Side-chain swaps in an antibody Fv directed at an ANTAR domain-containing protein

A surface that mixes small hydrophobic patches with charged and polar groups poses a chemical problem: a binder must cover the former while replacing the water it strips from the latter. The site examined here, on an ANTAR domain-containing protein from Eubacteriales, was of this kind. All structures and outcomes were model predictions, and experiments might show different effects on binding.

Target sequence: MNMTAEKAAYRILVASASDKMVSVLREVLTGPQYRDISCVFTMGDAKRMLVSQTYDILIINTPLKDDFGIQAAIDIAEQHETGILLLVKAEMYEQVSSQVEDYGIVTLARPTTRQDLYTSVKMLSAVQMKIKKLEKEMRRLKERLQEQQTIDRAKWVLVDQRKMSEPDAHRYIEKSAMDRCVRKIRIAEEILRDS

Starting Fv: VH: QVQLQESGPGLVKPSETLSLTCTVSGGSISDNSWSWVRQPPGKGLEWIGYIDLGGKTYYNPSLKSRLTISVDMSKSQFSLTLSSATAADTAVYYCARMNESYYEPGIDYWGQGTLVTVSS VL: DIVMTQSPLSLPVTPGEPASISCRSSQSLDDEYLLSIRAWYLQKPGQSPQLLIYLASKRASGVPDRFSGSGSGTDFTLKISRVEAEDVGVYYCMQDLQGLITFGQGTRLEIK

The predicted pose of the binder on its target:
């Protein structure tokens, strides 16, 4: 089969009192990146799904059977990195929008146009992709910082306990890593363990 | 401002394929939905179909089995084909922009129309 | 399919007087999720149609304020408060619910 780079599908969770919202979304969202849509009928089930697996986008069609969904959306925004689209009746739109915008929750009045619904999901998906890339880079930087701190601690153990100069301790760790074909962090961890 | 111009043969033989192209200028073809509408001589408007921002097509059920609408972004054109033409397909054909946003939704910019006659 | 029925089909009017055109759909155009456009178009003689009213009651850019629209559910109406000679043409209502567009039969407005 011909292989083209296929974009990974966004993981979309829909919380709605009925499955009609999913039918509307499937009709409006036609790209392969939007094929992965799951539906729950209560906010309680939405919260359970978010604990058990990762979703890129949560679409909440208010009201739900167990909750209007507004405070639940705020709670989820504070606890998860999921992008949230909150659909509300037009007469509630201004009140709800002002209440939730500081939490990064996007609101959309219903009924809405096909283009506005599509554009809202598309833009939220793009922002979510950017956020995920930044989180990944932050995690990598934090790991590098922690690794360097461990190496520095090992150097000071060599200085303090083996009476090495700092340059000699540095060189010892580098040479040990090179001779054993391992990363410096492994040498550092051994040094700390033996002290 | 968006401008639309229909082009294609003015005469089509029965059983052959009716084919029209709309050239879009003054706007981005990729940022809009695009529609075809026809009007038989002396009669009312009949919607044919449209293609949306995501590339999904919506066709008039009475024409769906014979109808294809497509977009060529590199030429800023969208096209209509209607296979197995009959005399009932004789009409003025309009291409148009389908605006689906909240502000002024609807078919808001129309081409000048081109008459297509289906006759032996 | 949603059928759009206009009344009247022919409307002779004395200049300066009001005119009213009704449109009735075969089912409600109100929807919980997706807006129906509920539009009115004017096709002047020899011209392409032009948008007058959208969302039942909002005037398109450049449309004079003598044109107004109203209605909900199955019924909506176009009114012209004072007909002018330039208003001659065929008026069409239009709906887009369910992603399928239908037009009314047209109302021919003529000056007496």
């Amino acid at each position: 089969m011909n292989m083209t780079a296929e974009k990974a599908a966004y993981r979309i969770l829909v919380a709605s009192a009925s499955d009609k919202m999913v039918s509307v979304l499937r009709e409006v969202l036609t790209g392969p990146q939007y094929r992965d849509i799951s539906c729950v009928f209560t906010m309680g089930d939405a919260k359970r799904m978010l604990v058990s697996q990762t979703y890129d986008i949560l679409i909440i069609n208010t009201p739900l059977k167990d909750d209007f969904g507004i405070q639940a959306a705020i709670d989820i925004a504070e606890q998860h990195e999921t992008g949230i689209l909150l659909l509300v009746k037009a007469e509630m739109y201004e009140q709800v929008s002002s209440q939730v915008e500081d939490y990064g929750i996007v609101t959309l009045a219903r009924p809405t146009t096909r283009q506005d619904l599509y554009t809202s999901v598309k833009m939220l998906s793009a922002v979510q992709m950017k956020i995920k890339k930044l989180e990944k880079e932050m995690r990598r930087l934090k790991e590098r910082l922690q690794e360097q701190q461990t190496i520095d601690r090992a150097k000071w153990v060599l200085v303090d306990q083996r009476k090495m100069s700092e340059p000699d301790a540095h060189r010892y760790i580098e040479k040990s890593a090179m001779d054993r074909c391992v990363r410096k962090i492994r040498i550092a961890e051994e040094i700390l363990r033996d002290s | 401002q968006v401008q639309l111009q229909e082009s294609g043969p003015g005469l089509v033989k029965p059983s052959e394929t009716l084919s029209l192209t709309c050239t879009v200028s003054g706007g981005s073809i990729s940022d809009n939905s695009w529609s075809w509408v026809r009007q038989p001589p002396g009669k009312g408007l009949e919607w044919i179909g449209y293609i949306d921002l995501g590339g999904k097509t919506y066709y008039n059920p009475s024409l769906k089995s014979r109808l294809t609408i497509s977009v060529d972004m590199s030429k800023s054109q969208f096209s209509l084909t209607l296979s197995s033409a009959t005399a009932a397909d004789t009409a003025v054909y309009y291409c148009a922009r389908m605006n689906e946003s909240y502000y002024e939704p609807g078919i808001d910019y129309w081409g000048q129309g081109t008459l297509v006659t289906v006759s032996s | 399919d949603i059928v759009m029925t206009q009344s009247p089909l022919s409307l002779p009017v004395t200049p300066g007087e009001p005119a009213s055109i009704s449109c009735r759909s075969s089912q409600s155009l109100d929807d919980e999720y997706l807006l129906s456009i509920r539009a009115w178009y004017l096709q002047k003689p020899g011209q392409s149609p032009q948008l007058l009213i959208y969302l039942a009651s909002k005037r398109a850019s450049g449309v004079p304020d003598r044109f107004s629209g109203s209605g909900s559910g199955t019924d909506f109406t176009l009114k012209i408060s004072r007909v002018e000679a330039e208003d001659v043409g065929v008026y069409y209502c239009m709906q887009d619910l369910q992603g399928l567009i239908t037009f009314g039969q047209g109302t021919r407005l003529e000056i007496k």

Heavy- and light-chain residues carry the prefixes H: and L:, and target residues have none. Numbering is sequential along each chain rather than by an antibody scheme. Each trial was compared with the template, the best design up to that point.

The site comprised a helical stretch bearing K20, M21 and V24, a loop from P111 to T113, and a helix continuing from R114. In the starting model, CDR-L1 lay against the first two, with L:Y33 and L:L35 hydrogen-bonded backbone to backbone with T112. CDR-H2 reached T30, R114, Q115 and Y118, while CDR-H3 met T113 and Q115.

In trial 1, L:L34P was predicted to be severely damaging. The CDR-L1 leucine had packed against V24 and R114, whereas the proline variant could not be placed reliably. Proline offers less hydrophobic reach and restricts the backbone, so it may have distorted the segment whose flanking residues bonded to T112.

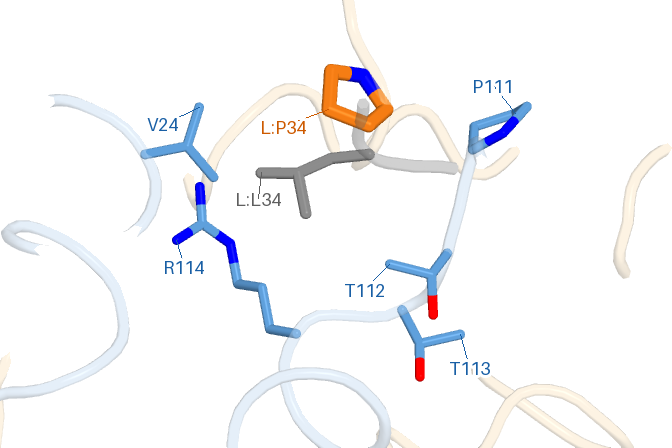
L:L34P laid onto the template's pose near V24, P111, T112, T113 and R114, with the old side chain gray, the new one orange and target residues blue. Throughout, dashed lines are the polar contacts of just the one model drawn; only those that persist from model to model count as bonds in the text.

Trial 2 combined H:K56V+L:G99E and came out behind in the prediction. H:K56 in CDR-H2 had rested against T30, and L:G99 in CDR-L3 had only grazed R114. A glutamate might in principle pair with that arginine, but the variant's binding geometry was uncertain, and neither swap could be blamed individually.

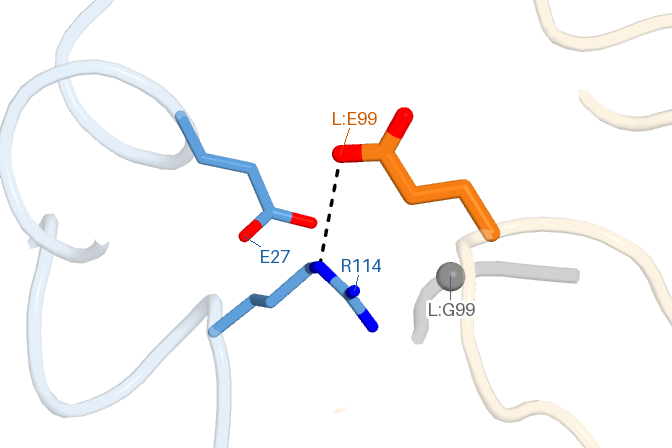
L:G99E with target residues E27 and R114.

The single swap H:Y50D, in trial 3, was predicted to be neutral. This CDR-H2 tyrosine had made marginal contact with R114, and the shorter aspartate made no lasting contact with the target. The ring appeared dispensable, and its acidic replacement gained no salt bridge.

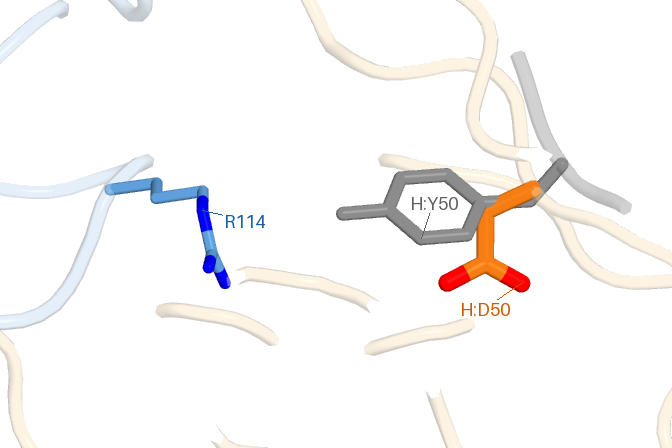
H:Y50D with target residue R114.

Trial 4 introduced H:E100H+H:Y102L into CDR-H3, a pair predicted to be tolerated. Histidine retained the glutamate's backbone hydrogen bonds to T113 and Q115 and its packing on Q115. Leucine settled against T113 and D116, which the tyrosine had only brushed, and L:Q98 gained a backbone hydrogen bond to R114. The added contacts brought no net advantage.

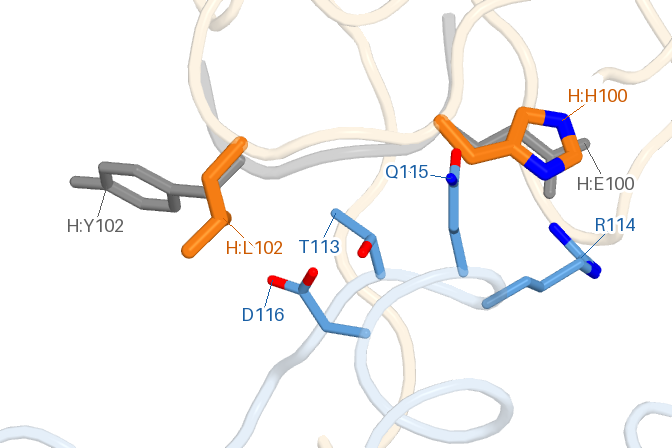
H:E100H+H:Y102L with target residues T113, R114, Q115 and D116.

For H:L53Q+H:E100Y, trial 5, the prediction was again neutral. Glutamine in CDR-H2 kept the leucine's contact with Y118 but not with Q115. Tyrosine at H:100 kept the backbone bond to T113 and packed on R114, giving up its contacts with Q115. That bond had now survived very different side chains, as might be expected of a main-chain interaction.

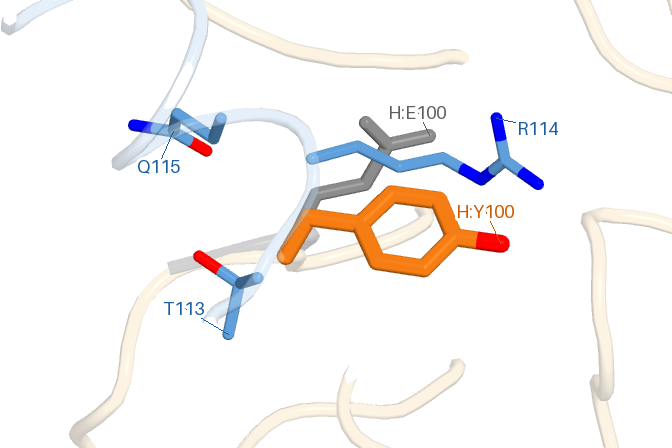
H:E100Y with target residues T113, R114 and Q115.

In trial 6, L:Y33R came out far behind in the prediction. The tyrosine had packed among K20, M21, V24 and R110 and hydrogen-bonded to N61, in addition to its backbone pairing with T112. No dependable pose emerged with arginine. A positive charge was probably ill suited to a hydrophobic patch bordered by K20 and R110.

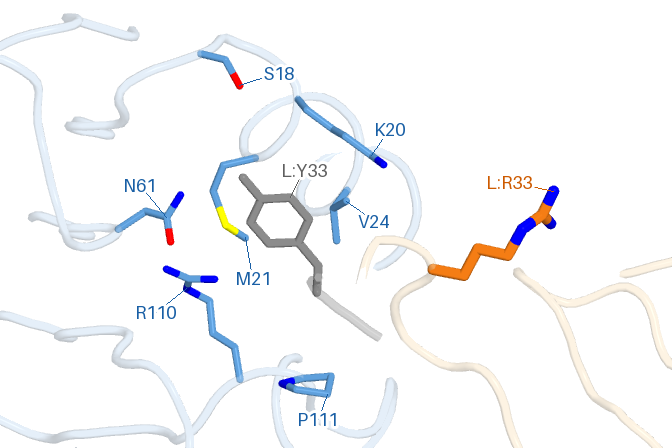
L:Y33R laid onto the template's pose near S18, K20, M21, V24, N61, R110 and P111.

Trial 7 tested H:Y102G, which was predicted to be beneficial. Where the tyrosine had scarcely reached T113 and D116, glycine formed a backbone hydrogen bond to D116. Removing the side chain plausibly let CDR-H3 approach more closely or adopt a better-suited turn. This variant became the template.

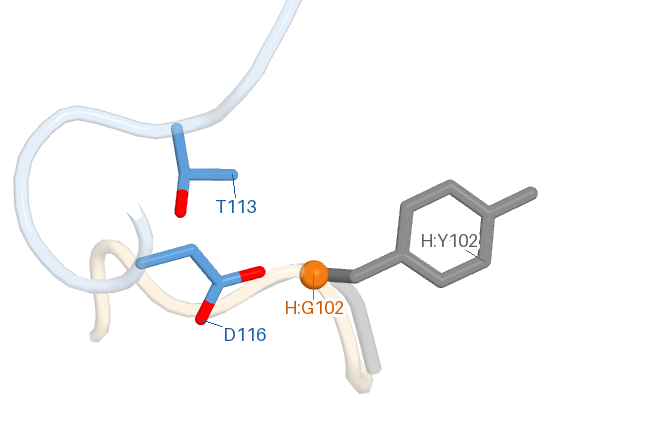
H:Y102G with target residues T113 and D116.

The pair L:D31N+L:Y33G, in trial 8, was predicted to be strongly deleterious. L:D31 had formed a salt bridge with K20 in the starting design, but in this template it only skimmed P111, while L:Y33 still covered K20, M21, V24 and R110. The variant had no well-defined placement. Glycine would leave that patch uncovered and loosen the loop, although loss of the acidic charge could also have contributed.

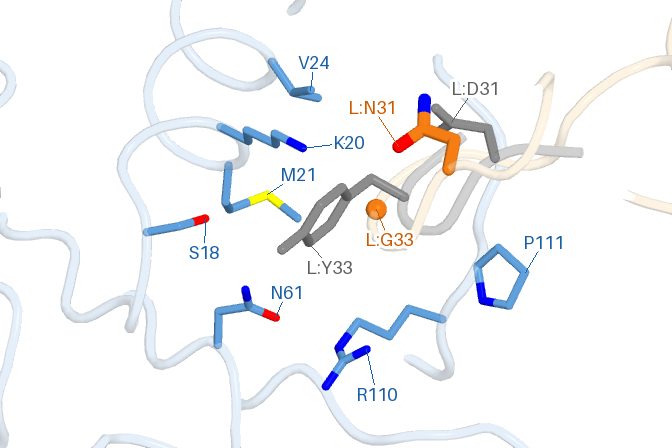
L:D31N+L:Y33G with target residues S18, K20, M21, V24, N61, R110 and P111.

Trial 9, H:Y58F+L:L100I, was predicted to be tolerated. Removing the hydroxyl in CDR-H2 exchanged a hydrogen bond to R114 for packing against it, and neither leucine nor isoleucine at L:100 in CDR-L3 steadily touched the target. An aromatic ring beside R114 thus seemed sufficient without the bond.

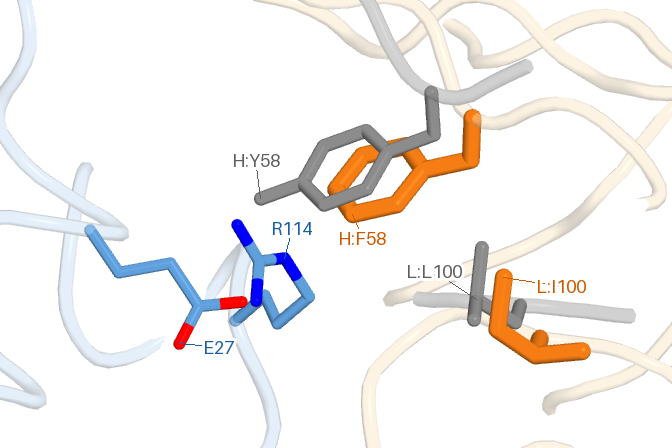
H:Y58F+L:L100I with target residues E27 and R114.

In trial 10, L:Y33A+L:L34V came out behind in the prediction. Alanine preserved the backbone pairing with T112 but packed only on M21, and valine kept V24 while losing R114. Elsewhere, H:K56 gained contact with E27 and L:E32 bonded to S18, but the L:E32 salt bridge to R110 disappeared, as did the hydrogen bonds from the H:G54 backbone to T30 and from H:Y58 to R114. Shrinking both neighbors probably left too little hydrophobic cover.

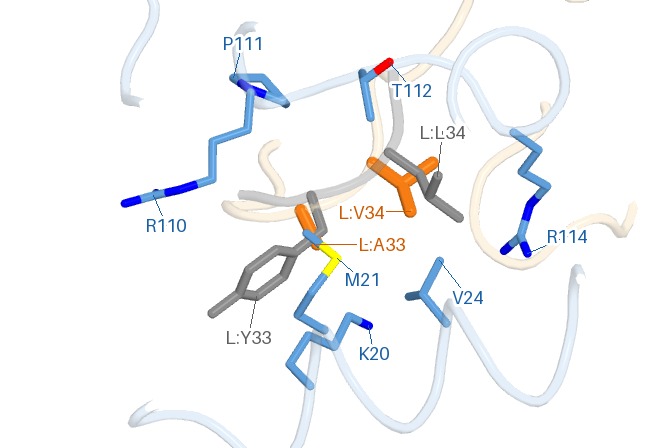
L:Y33A+L:L34V with target residues K20, M21, V24, R110, P111, T112 and R114.

Trial 11 paired H:G54Y+L:Y33V and was predicted to be advantageous. The new CDR-H2 tyrosine traded the glycine's backbone bond to T30 for packing on Y118. Valine at L:33 no longer reached R110 but retained K20, M21, V24 and the T112 pairing. Meanwhile, H:L53 left Y118, H:K56 stopped packing on T30, and H:Y58 lost its bond to R114. Aromatic contact on one side and a compact hydrophobic fit on the other may both have helped, but their contributions were not separated. Both swaps entered the template.

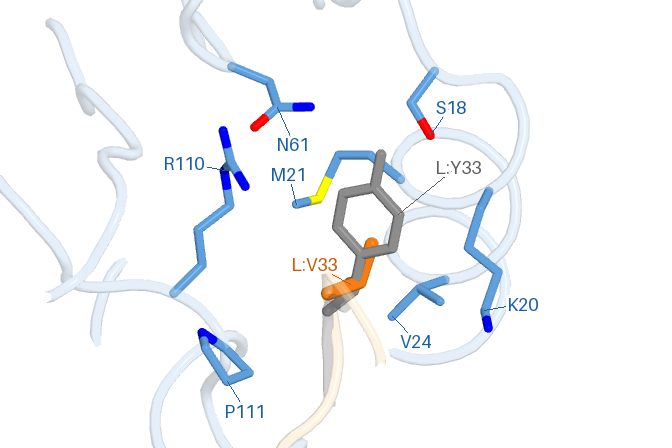
L:Y33V with target residues S18, K20, M21, V24, N61, R110 and P111.

With H:E100N+H:G102K, trial 12 came out ahead in the prediction. Asparagine kept the packing on Q115 but lacked the backbone bond to T113, and lysine gave up the bond to D116, making only glancing contact there and at T113. H:Y54 gained a hydrogen bond to T119. The local contacts did not explain the gain, although removing negative charge near D116 may have mattered. The pair was carried forward.

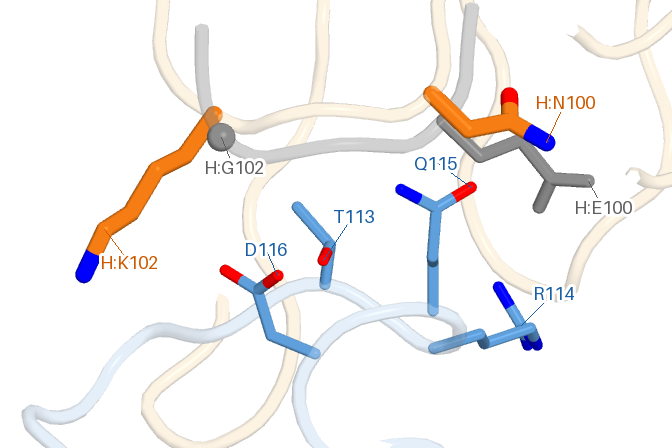
H:E100N+H:G102K with target residues T113, R114, Q115 and D116.

Trial 13 made the conservative swap L:V33L, predicted to be neutral. Leucine kept M21, V24 and the backbone pairing with T112, and touched R110 in place of K20. Either branched hydrophobic side chain apparently covered the center of the patch adequately, and the template retained valine.

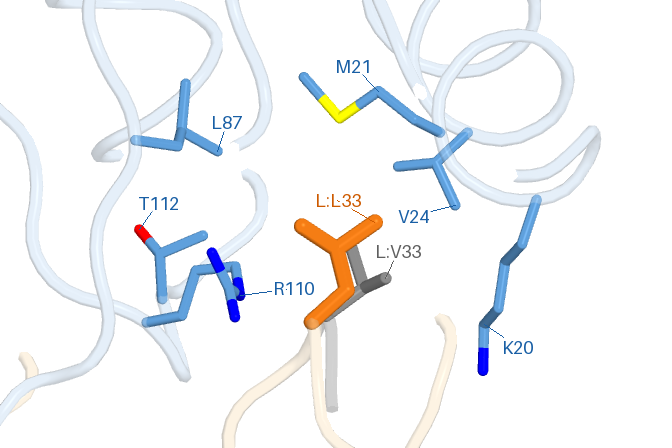
L:V33L with target residues K20, M21, V24, L87, R110 and T112.

In trial 14, H:K56L+H:Y58D was predicted to be highly damaging. The lysine had hydrogen-bonded to T30, whereas leucine hardly reached V28 and T30. Aspartate replaced the tyrosine's packing on R114 with a salt bridge. An exposed ion pair often yields little once the cost of shedding water is paid, and this one may not have offset the lost ring and lysine bond.

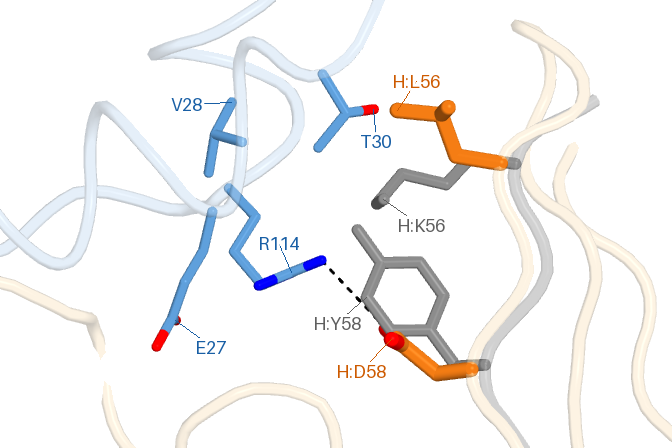
H:K56L+H:Y58D with target residues E27, V28, T30 and R114.

Trial 15 brought together H:S33Y+L:Q98A, which came out behind in the prediction. Tyrosine in CDR-H1 packed on Q115, which the serine had only grazed, and alanine in CDR-L3 preserved the glutamine's backbone bond to R114. These contacts did not account for the setback, which could have arisen from either swap.

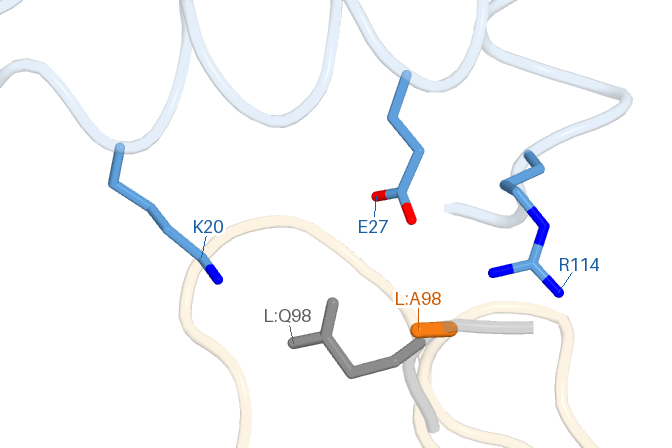
L:Q98A with target residues K20, E27 and R114.

The return to glycine in trial 16, H:K102G, was predicted to be beneficial. A backbone hydrogen bond to D116 replaced the lysine's faint contacts, H:N100 recovered the backbone bond to T113, and H:Y54 gained packing on T119. Glycine had now outperformed both tyrosine and lysine in single swaps. The variant became the template, and because it differed from the trial 11 design only by H:E100N, the successive gains also pointed to a predicted benefit from that asparagine.

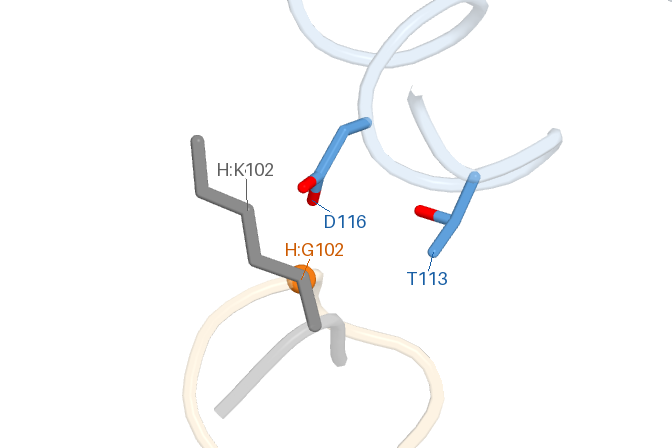
H:K102G with target residues T113 and D116.

In trial 17, H:S101D+H:G102D came out far behind in the prediction. Aspartate at H:101, like serine, stayed at the fringe of T113, Q115 and D116. Aspartate at H:102 kept the backbone bond to D116 but pressed against that residue, bringing like charges together. In CDR-L1, L:E32 gained contact with K20 as L:V33 lost it. Repulsion from D116 was a likely cause, possibly compounded by the second acid and the loss of glycine's flexibility.

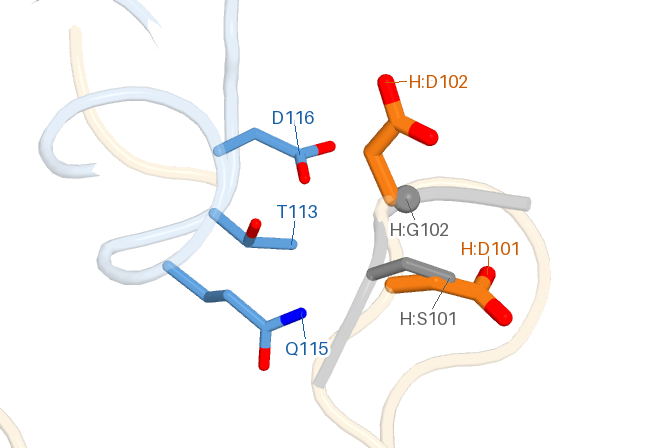
H:S101D+H:G102D with target residues T113, Q115 and D116.

The best design overall was that of trial 16, which carried H:G54Y+H:E100N+H:Y102G+L:Y33V. It came out far ahead of the starting Fv in the prediction, and its interface was modelled with confidence.

Final Fv: VH: QVQLQESGPGLVKPSETLSLTCTVSGGSISDNSWSWVRQPPGKGLEWIGYIDLYGKTYYNPSLKSRLTISVDMSKSQFSLTLSSATAADTAVYYCARMNNSGYEPGIDYWGQGTLVTVSS VL: DIVMTQSPLSLPVTPGEPASISCRSSQSLDDEVLLSIRAWYLQKPGQSPQLLIYLASKRASGVPDRFSGSGSGTDFTLKISRVEAEDVGVYYCMQDLQGLITFGQGTRLEIK

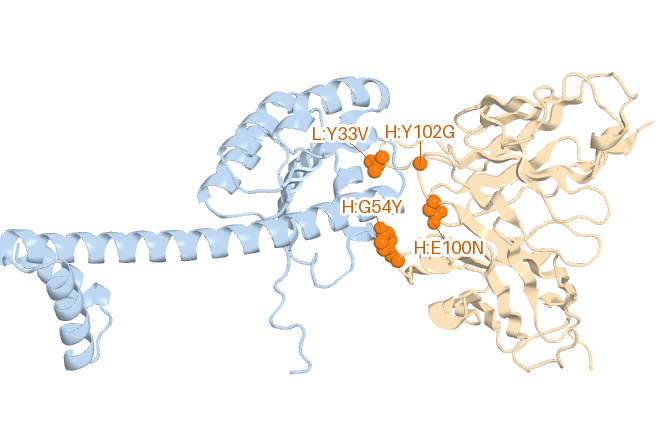
The final complex, with the target pale blue, the binder pale orange and side chains that differ from the start shown as orange spheres.

Taken together, the predictions favored a hydrophobic CDR-L1 segment, with L:33 and L:35 paired to the T112 backbone. Valine or leucine at L:33 covered M21 and V24, L:L34 packed on V24 and R114, and L:L35 lay along P111 to T113. At the edge, L:D31 formed a salt bridge with K20 and L:E32 bonded to S18, while the L:Q98 backbone engaged R114. On the heavy chain, the preferred arrangement had glycine at H:102 for a backbone bond to D116, asparagine at H:100 against T113 and Q115, and H:L53 on Q115. Tyrosine at H:54 spanned Y118, T119 and K122, and H:K56 bonded to the V28 backbone, although neither position was tested alone.

The predictions argued against proline at L:34 and arginine at L:33. Less directly, since the evidence came from paired swaps, they disfavored very small residues at L:33, acids beside D116, and giving up H:K56 together with the ring at H:58. Added contacts, even a salt bridge, did not by themselves raise predicted binding, and the favored design joined hydrophobic cover on M21 and V24 to backbone hydrogen bonds along the stretch from T112 to D116.